Mutating an antibody against a Bursaphelenchus peptidase S8 pro-domain protein

The target was a peptidase S8 pro-domain domain-containing protein from Bursaphelenchus, possibly just one domain of it.

Target sequence: MADQVTLKLKEADDNKAKEVAELYGFEVKGESFMESHYFLHYSNPSLTVEQKQTQLEQLNSDPFVHWAKSTSPKSV

The binder was an antibody Fv, made of heavy-chain and light-chain variable domains.

Starting design: VH: EVQLVESGGGLVQPGGSLRLSCAASGFTIIDNFMTWVRQAPGKGLEWIGYINVLIDSTYYASWAKSRSTISRDTSKNTVYLQMGSLRAEDMAVYYCARISLSGKFNYEAWGQGTTVTVSS VL: AIRMTQSPSSFSASTGDRVTITCQASESTSYGVSWYQQKPGKAPKLLIYYNDNLESGVPSRFSGSGSGTDFTLTISSLQPEDFATYYCAQGPPESPFAKVFGGGTKVEIK

Folding the sequences together gives this model.
């Protein structure tokens, strides 16, 4: 399910967003939707939920990343 | 405890190839970035390449790219370095190391190294 | 490509001395400098990461400082086990996981 991630960088930088995404196996989707905020997709959607969670944790450890969070279905 | 053990070194001939192994224990490689570094006799450290094990993505030093392959076997908790077209300058101790993401990409755990000797 | 120039290449010191080793990068990056210790016949050991952070288990007599292109490793009071070669390293801008190592500084007993 959660094939989309929201990325917030510490500073707005579209090139850095693409570089950081690629380093951890993500692709930036479209343009920044808000200053320093980007949508990412997992480059390999066939990864397991556990692998995707690990990949997200790796992205969150990057010094240029303020935070990154998966898109989750909302509870009803 | 975290340990890395390199193996597969030995005597090789010029123009030959090597295949080195880095067996990890105390952690699973799938969740980690791993790197290879070498040190020629009496010389400093020289980076070869790394692998993001989770996604099987590799990156190499420009001098190594055309003749080196880093790979993984997660079932054996092991990463490999293959290098062809060996020359005298490839004689070195070869180390593997784990890259720390929380430590801003430092090389935090190193193996003991395996020695490759290229005959003259 | 980034180059790391380390100085001095070697020097002699006595137990108890304050030791300073410098490292200069040819260009600045945001990934910081790490410092490694290597004893003869042994693998390198991480001491300092991201300029001034002490790795777990490393004695507090080791400290790092610097920013931009100029970095320093200091040993406040040299101990017998500190006679070794020290390397700085920094990644190039295009690949933070790669390292360009300095040429090393050999600290010898006087």
């Amino acid at each position: 399910m959660a094939d989309q991630v929201t990325l917030k960088l510490k500073e707005a930088d579209d090139n850095k967003a693409k570089e950081v995404a690629e380093l951890y196996g993500f692709e930036v989707k479209g343009e920044s939707f808000m200053e320093s905020h980007y949508f990412l997709h997992y480059s390999n959607p066939s990864l397991t939920v556990e692998q995707k969670q690990t990949q997200l944790e790796q992205l969150n450890s990057d010094p240029f990343v303020h935070w990154a969070k998966s898109t989750s279905p909302k509870s009803v | 405890e975290v340990q890395l053990v390199e193996s597969g070194g030995g005597l090789v001939q010029p123009g030959g190839s090597l295949r080195l192994s880095c067996a990890a224990s105390g952690f699973t490689i799938i969740d980690n970035f791993m790197t290879w570094v070498r040190q020629a006799p009496g010389k400093g450290l020289e980076w070869i390449g790394y692998i993001n094990v989770l996604i099987d993505s590799t990156y190499y030093a420009s001098w190594a790219k055309s003749r080196s392959t880093i790979s993984r076997d997660t079932s054996k908790n092991t990463v490999y370095l293959q290098m062809g077209s060996l020359r005298a300058e490839d004689m070195a101790v070869y180390y593997c190391a784990r890259i720390s993401l929380s430590g801003k990409f430092n090389y935090e755990a190193w193996g003991q190294g395996t020695t490759v000797t290229v005959s003259s | 490509a980034i180059r790391m120039t380390q100085s001095p290449s070697s020097f002699s010191a006595s137990t108890g001395d304050r030791v300073t080793i410098t490292c200069q990068a040819s260009e600045s990056t945001s990934y910081g400098v790490s410092w490694y210790q290597q004893k003869p016949g042994k693998a390198p050991k991480l001491l300092i990461y991201y300029n001034d952070n002490l790795e777990s288990g490393v004695p507090s007599r080791f400290s790092g400082s610097g920013s931009g292109t100029d970095f320093t490793l200091t040993i406040s009071s040299l101990q017998p086990e500190d006679f070794a070669t020290y390397y700085c390293a920094q990644g190039p801008p295009e690949s933070p996981f790669a390292k360009v190592f300095g040429g090393g500084t050999k600290v010898e007993i006087k």

Residues are numbered sequentially along each chain, not by an antibody convention. All structures and binding outcomes here were computed, and none was measured.

The target's site included Leu23, Tyr24, Gln51, Thr54, Gln55 and Gln58 on helices, and Pro63 and Phe64 in a loop. The antibody met them with its binding loops, the CDRs. Each step mutated the running best, initially the starting design, and was compared with it.

Step 1 combined light-chain Y31W and S95R. Tyr31, in CDR-L1, had rested against target Pro63 and Phe64, while Ser95 in CDR-L3 had no lasting contact. The variant scored below the running best. It could not be placed reliably on the target, so contacts could not show whether the larger ring or the added charge was responsible.

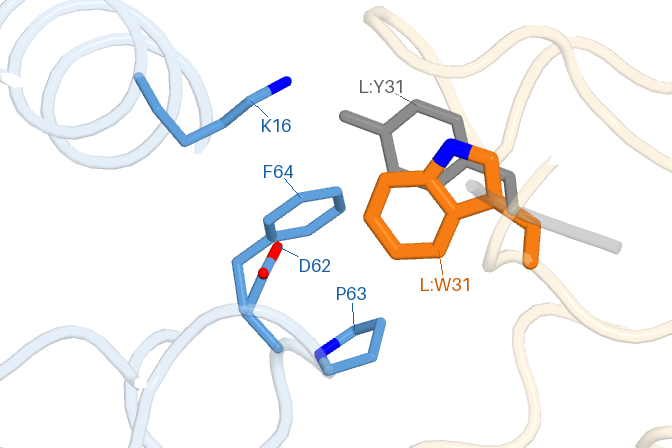
Light-chain Y31W near target Pro63 and Phe64, with the old side chain gray, the new one orange and target residues blue. Here and below, any dashes link polar atoms that lie close in one sampled model; a bond that most other predictions lack is treated as absent in the text.

Step 2 made heavy-chain D31G with light-chain P92D and P96R. Asp31, in CDR-H1, had touched target Thr54 and hydrogen-bonded through its backbone to Gln58. In CDR-L3, Pro96 had lain against target Leu23, and Pro92 had no steady partner. Computed binding was about unchanged, and the mutations were not kept. Gly31 retained the backbone bond, which needs no side chain. Arg96 formed salt bridges with target Glu19 and Asp62 and leaned on Leu23 and Phe64, but also approached the positive Lys16. That repulsion, or packing lost elsewhere, may have offset the gains.

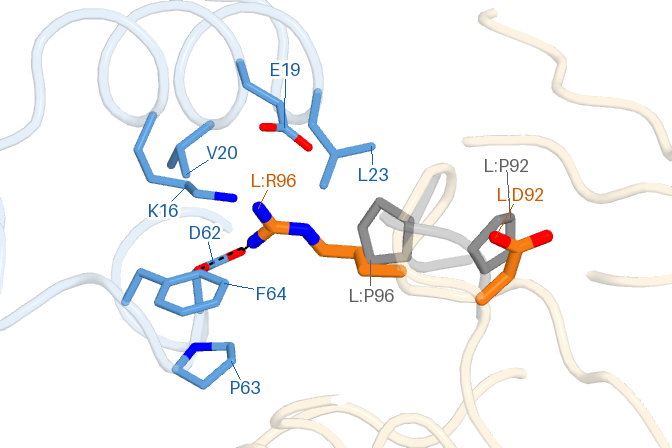
Light-chain P96R and P92D with target Lys16, Glu19, Leu23 and Asp62.

Step 3 paired heavy-chain N52R with light-chain F97Y. Asn52, in CDR-H2, had hydrogen-bonded to the backbone of target Leu23, and Phe97 in CDR-L3 had covered target Leu23 and Tyr24. The pair was predicted to bind far more weakly. No dependable complex emerged, but a long arginine would plausibly struggle to reproduce a short amide's bond.

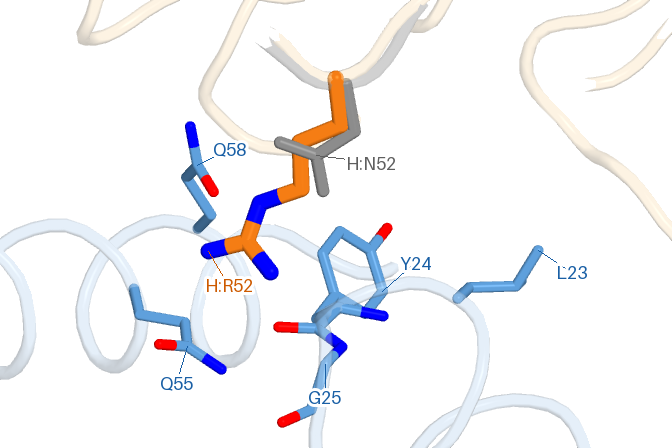
Heavy-chain N52R, overlaid on the earlier pose, near target Leu23 and Tyr24.

Step 4 tried heavy-chain F33L and light-chain S30A. Phe33, in CDR-H1, had packed against target Tyr24, and Ser30 in CDR-L1 against target Phe64. Computed binding went down, and the binding geometry was uncertain. Both mutations trimmed side chains that met aromatic rings, so lost packing was a possible cause.

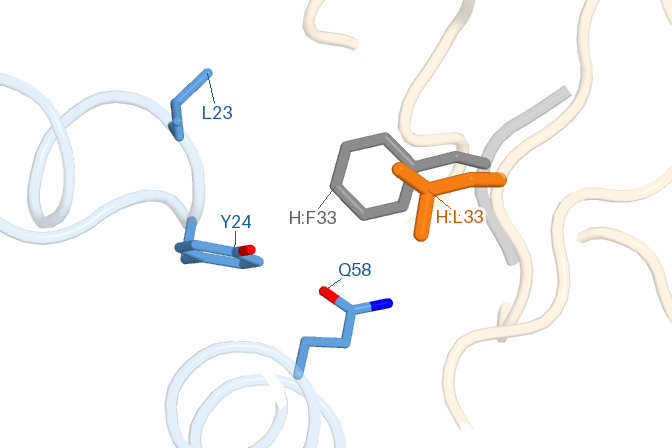
Heavy-chain F33L beside target Leu23, Tyr24 and Gln58.

Step 5 introduced heavy-chain D31N and light-chain S30F. Asp31 had contacted target Thr54 and Gln58, and Ser30 target Phe64. The variant scored about level with the running best, which stayed in place. Both new residues kept the old contacts, suggesting that neither the aspartate's charge nor the serine's small size was essential here.

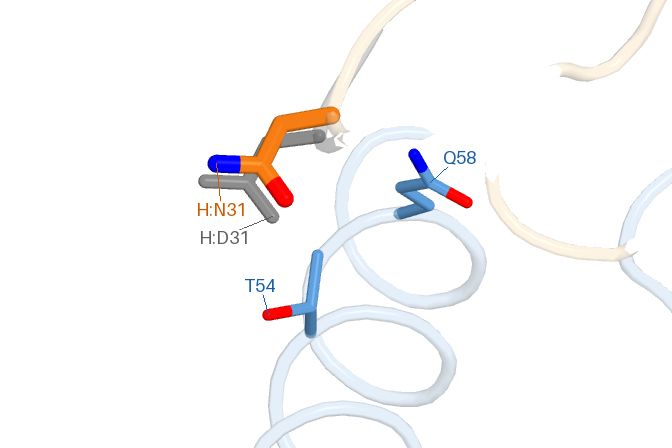
Heavy-chain D31N with target Thr54 and Gln58.

Step 6 joined heavy-chain L101I to light-chain Y31K. Leu101, in CDR-H3, had sat against target Tyr24 and Gln58, and Tyr31 against target Pro63 and Phe64. This design was expected to be a weaker binder. Its placement was unresolved, though isoleucine's branch near the backbone or lysine's lack of a flat ring could have spoiled the fit.

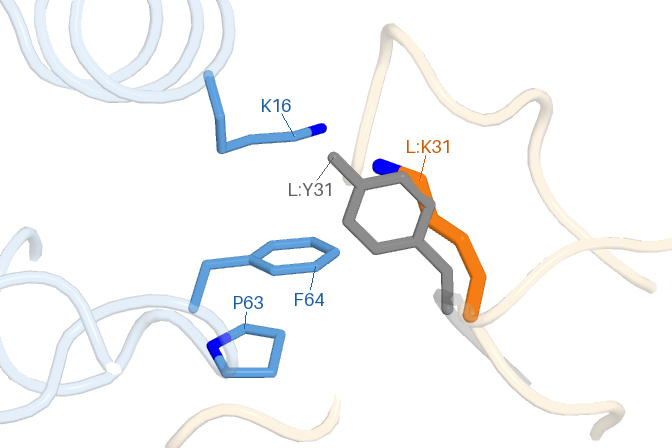
Light-chain Y31K, overlaid on the earlier pose, near target Lys16, Pro63 and Phe64.

Step 7 put phenylalanine at the same positions, as heavy-chain L101F and light-chain Y31F, replacing the leucine on target Tyr24 and Gln58 and the tyrosine on target Pro63 and Phe64. It scored below the running best. Phe101 kept the leucine's partners, but light-chain Phe31 and Ser30 both lost target Phe64. Heavy-chain contacts also shifted, reaching target Gly25 and Ser61 while Leu54 left target Thr54, so the antibody may have settled less favorably.

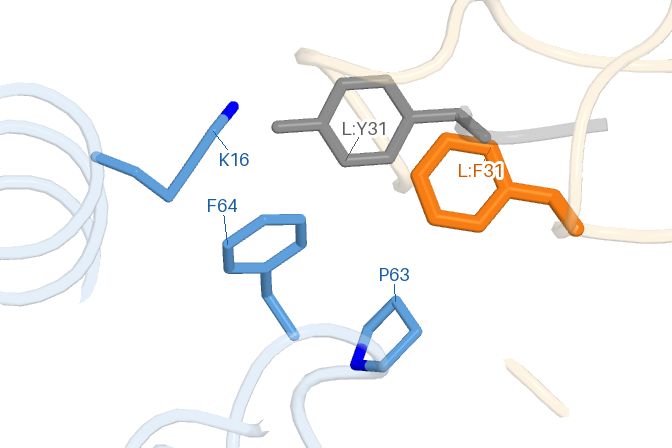
Light-chain Y31F beside target Lys16, Pro63 and Phe64.

Step 8 combined heavy-chain F33W and L101Y with light-chain Y31R. Phe33 and Leu101 had shared target Tyr24, while Tyr31 had met the target's loop. Computed binding fell steeply, with no trustworthy arrangement to inspect. Larger rings may have crowded target Tyr24, or the arginine may have been repelled by target Lys16.

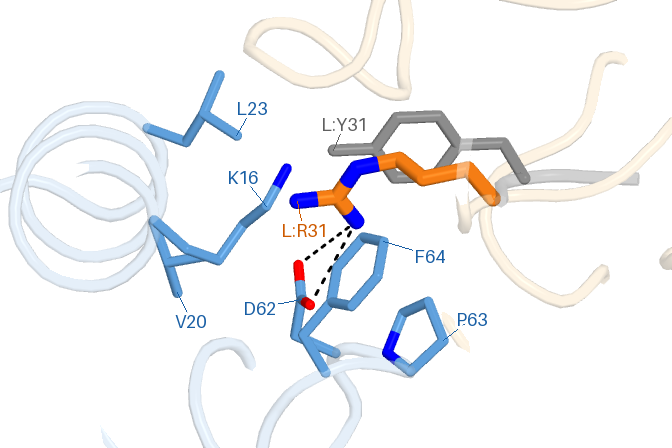
Light-chain Y31R among target Lys16, Asp62, Pro63 and Phe64.

Step 9 made heavy-chain F33G, N52S and S102N. Phe33 and Asn52 had held target Tyr24 and the Leu23 backbone, and Ser102 in CDR-H3 had only grazed target Ser61. The result was expected to be a much weaker binder. Its position on the target was unclear, but removing a ring and shortening a hydrogen-bonding side chain probably loosened the hold on that helix.

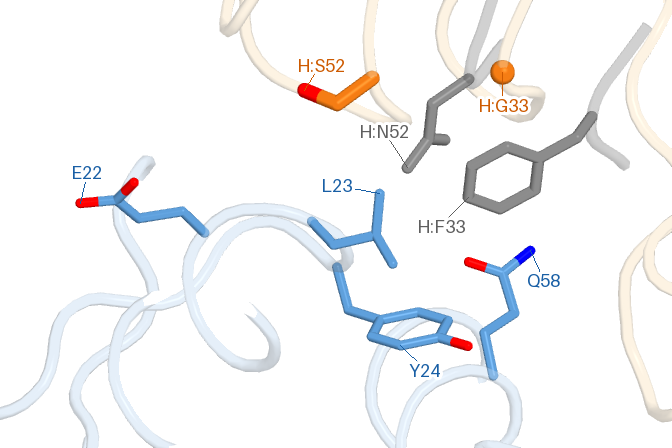
Heavy-chain N52S and F33G near target Leu23 and Tyr24.

Step 10 brought together heavy-chain L54Q and K104L and light-chain Y31D. Leu54, in CDR-H2, had lain along target Gln51, Thr54 and Gln55. Lys104 in CDR-H3 had touched target Pro63, as had Tyr31. The variant scored far below the running best and had no reliable placement. Trading a ring for a small carboxylate beside the target's nonpolar loop residues was one plausible cost.

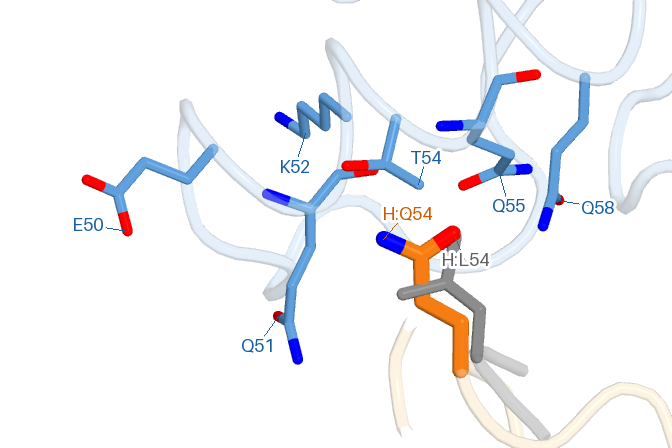
Heavy-chain L54Q, overlaid on the earlier pose, near target Gln51, Thr54 and Gln55.

Step 11 tested heavy-chain N52D and L101M with light-chain P96S. Asn52 and Pro96 had both engaged target Leu23, and Leu101 target Tyr24 and Gln58. Predicted binding was far weaker, and the complex was poorly defined. If Asn52 donated its hydrogen bond to a backbone carbonyl, a charged aspartate could not have replaced it, though the other mutations may also have mattered.

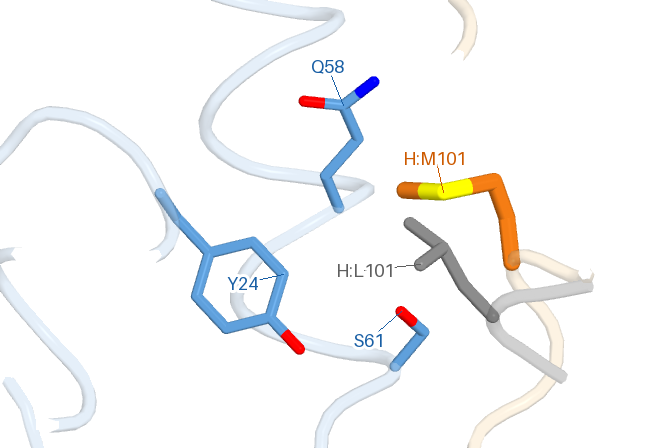
Heavy-chain L101M, overlaid on the earlier pose, with target Tyr24, Gln58 and Ser61.

Step 12 applied light-chain P93L and P96R, still to the starting design. In CDR-L3, Pro93 had made no steady contact, and Pro96 had touched target Leu23. Computed binding went up, and this became the running best. Leu93 now covered target Leu23, while Arg96 found no stable partner. Light-chain Tyr31 gained packing and a hydrogen bond with target Asp62, and light-chain Phe97 left target Leu23 and Tyr24. Removing the rigid prolines may have let the loop rearrange.

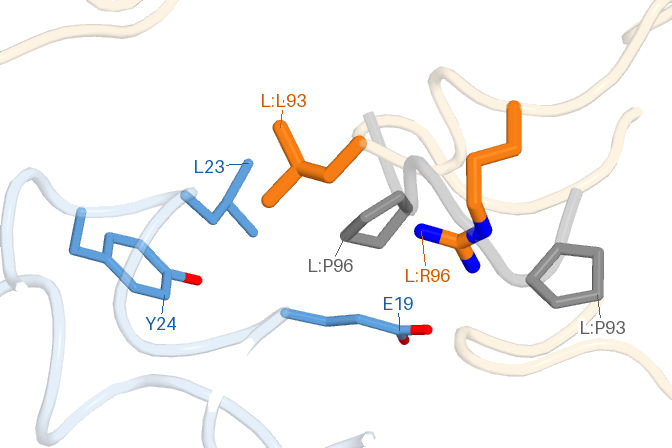
Light-chain P93L and P96R near target Glu19, Leu23 and Tyr24, with the old binder overlaid on the new pose.

Step 13 added heavy-chain L54N and F105Q and light-chain R96H. Leu54 had packed along target Gln51, Thr54 and Gln55, Phe105 in CDR-H3 had met target Pro63, and Arg96 had been unengaged. The design was predicted to bind more tightly, and all three mutations were carried forward. Asn54 stayed against target Gln51 and Thr54 and formed hydrogen bonds with Gln51, involving each residue's backbone. Heavy-chain Ile55 reached target Leu47, whereas Gln105 and His96 only brushed the target. A short amide suiting this polar helix was the likeliest explanation, although it was not tested alone.

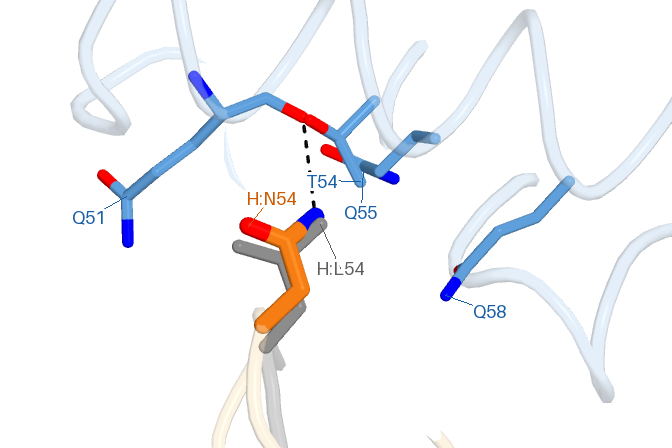
Heavy-chain L54N beside target Gln51, Thr54 and Gln55.

Step 14 paired heavy-chain N54L with light-chain S30D. Asn54 had hydrogen-bonded to target Gln51, while Ser30 by now hydrogen-bonded to target Lys16 as well as touching Phe64. The variant scored below the running best and was dropped. Leu54 recovered its earlier packing without the hydrogen bonds, and heavy-chain Ile55 exchanged target Leu47 and Gln55 for Gly25. Asp30 held no contact, despite a charge complementary to target Lys16. Losses on either chain could explain the decline.

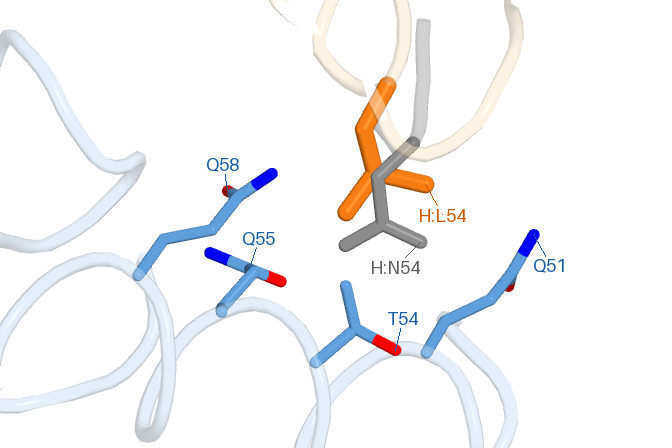
Heavy-chain N54L with target Gln51, Thr54 and Gln55.

Step 15 made light-chain E94T and H96R in CDR-L3. Glu94 had lacked a steady partner, and His96 had just skimmed target Glu19. The variant was expected to be a stronger binder and became the running best. Arg96 formed salt bridges with target Glu19 and Asp62, bonded through its backbone to Glu19, and lay against Leu23 and Phe64. Thr94 lightly touched target Glu19. Light-chain Tyr31 gained target Glu19 but lost Pro63 and its bond to Asp62, while heavy-chain Phe33 and light-chain Phe97 picked up target Leu23. Arginine's charged tip and long stem suited this mixed surface, and removing Glu94's negative charge may have helped the loop approach it.

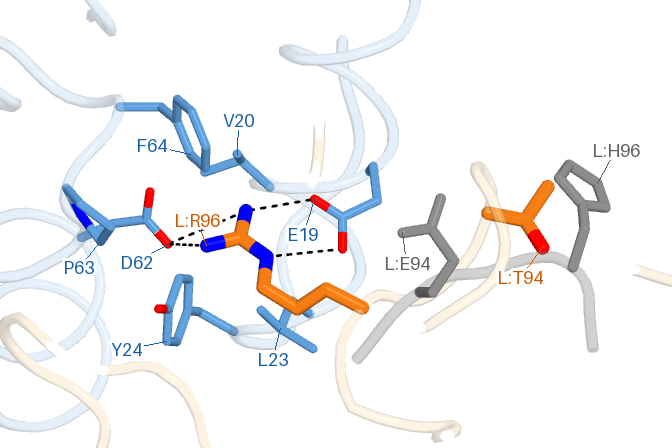
Light-chain H96R and E94T near target Glu19, Leu23, Asp62 and Phe64, with the old binder overlaid on the new pose.

Step 16 combined heavy-chain N54L with light-chain L93F. Asn54 had retained its bonds to target Gln51, and Leu93 now only grazed target Glu19. Computed binding went down sharply, and neither mutation was kept. Leu54 again packed without hydrogen bonds, heavy-chain Ile55 lost target Leu47, and light-chain Tyr31 lost target Glu19. Phe93 made only glancing contact. This second decline with leucine supported a preference for Asn54, though the bulkier Phe93 may have contributed.

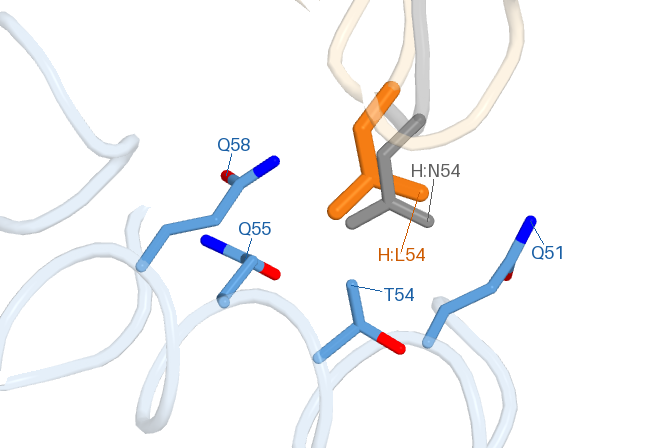
Heavy-chain N54L near target Gln51, Thr54, Gln55 and Gln58.

The overall best came from step 15 and scored far above the start. It carried heavy-chain L54N and F105Q and light-chain P93L, E94T and P96R.

Final design: VH: EVQLVESGGGLVQPGGSLRLSCAASGFTIIDNFMTWVRQAPGKGLEWIGYINVNIDSTYYASWAKSRSTISRDTSKNTVYLQMGSLRAEDMAVYYCARISLSGKQNYEAWGQGTTVTVSS VL: AIRMTQSPSSFSASTGDRVTITCQASESTSYGVSWYQQKPGKAPKLLIYYNDNLESGVPSRFSGSGSGTDFTLTISSLQPEDFATYYCAQGPLTSRFAKVFGGGTKVEIK

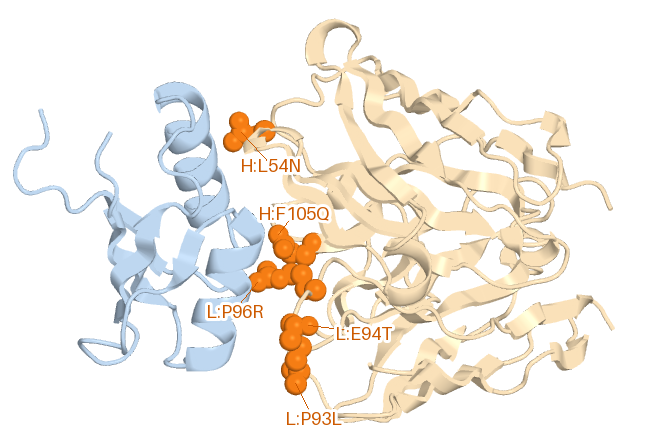
The whole final complex, with the target pale blue, the binder pale orange and side chains that differ from the start as orange spheres.

On the heavy chain, the predictions favored a short amide at position 54 to hydrogen-bond with target Gln51, beside a nonpolar Ile55 on target Leu47 and Gln55. They also favored keeping Phe33 on target Leu23 and Tyr24, Leu101 on target Gln58, and Asn52. Position 31 bonded to target Gln58 through its backbone and tolerated glycine or asparagine, while glutamine served at 105 against target Pro63.

On the light chain, they favored arginine at 96, with threonine at 94, to bridge target Glu19 and Asp62 and cover Leu23 and Phe64, although the arginine's value appeared to depend on the surrounding loop. Ser30 supplied a hydrogen bond to target Lys16, Tyr31 a ring against target Lys16 and Glu19, and Phe97 a ring against target Leu23.

Predicted binding was weaker in every design that replaced light-chain Tyr31 or heavy-chain Phe33, Asn52 or Leu101, restored heavy-chain Leu54, or put aspartate at light-chain position 30. Those are the changes to avoid, bearing in mind that mutations always came in groups, so each single-position preference remains an inference.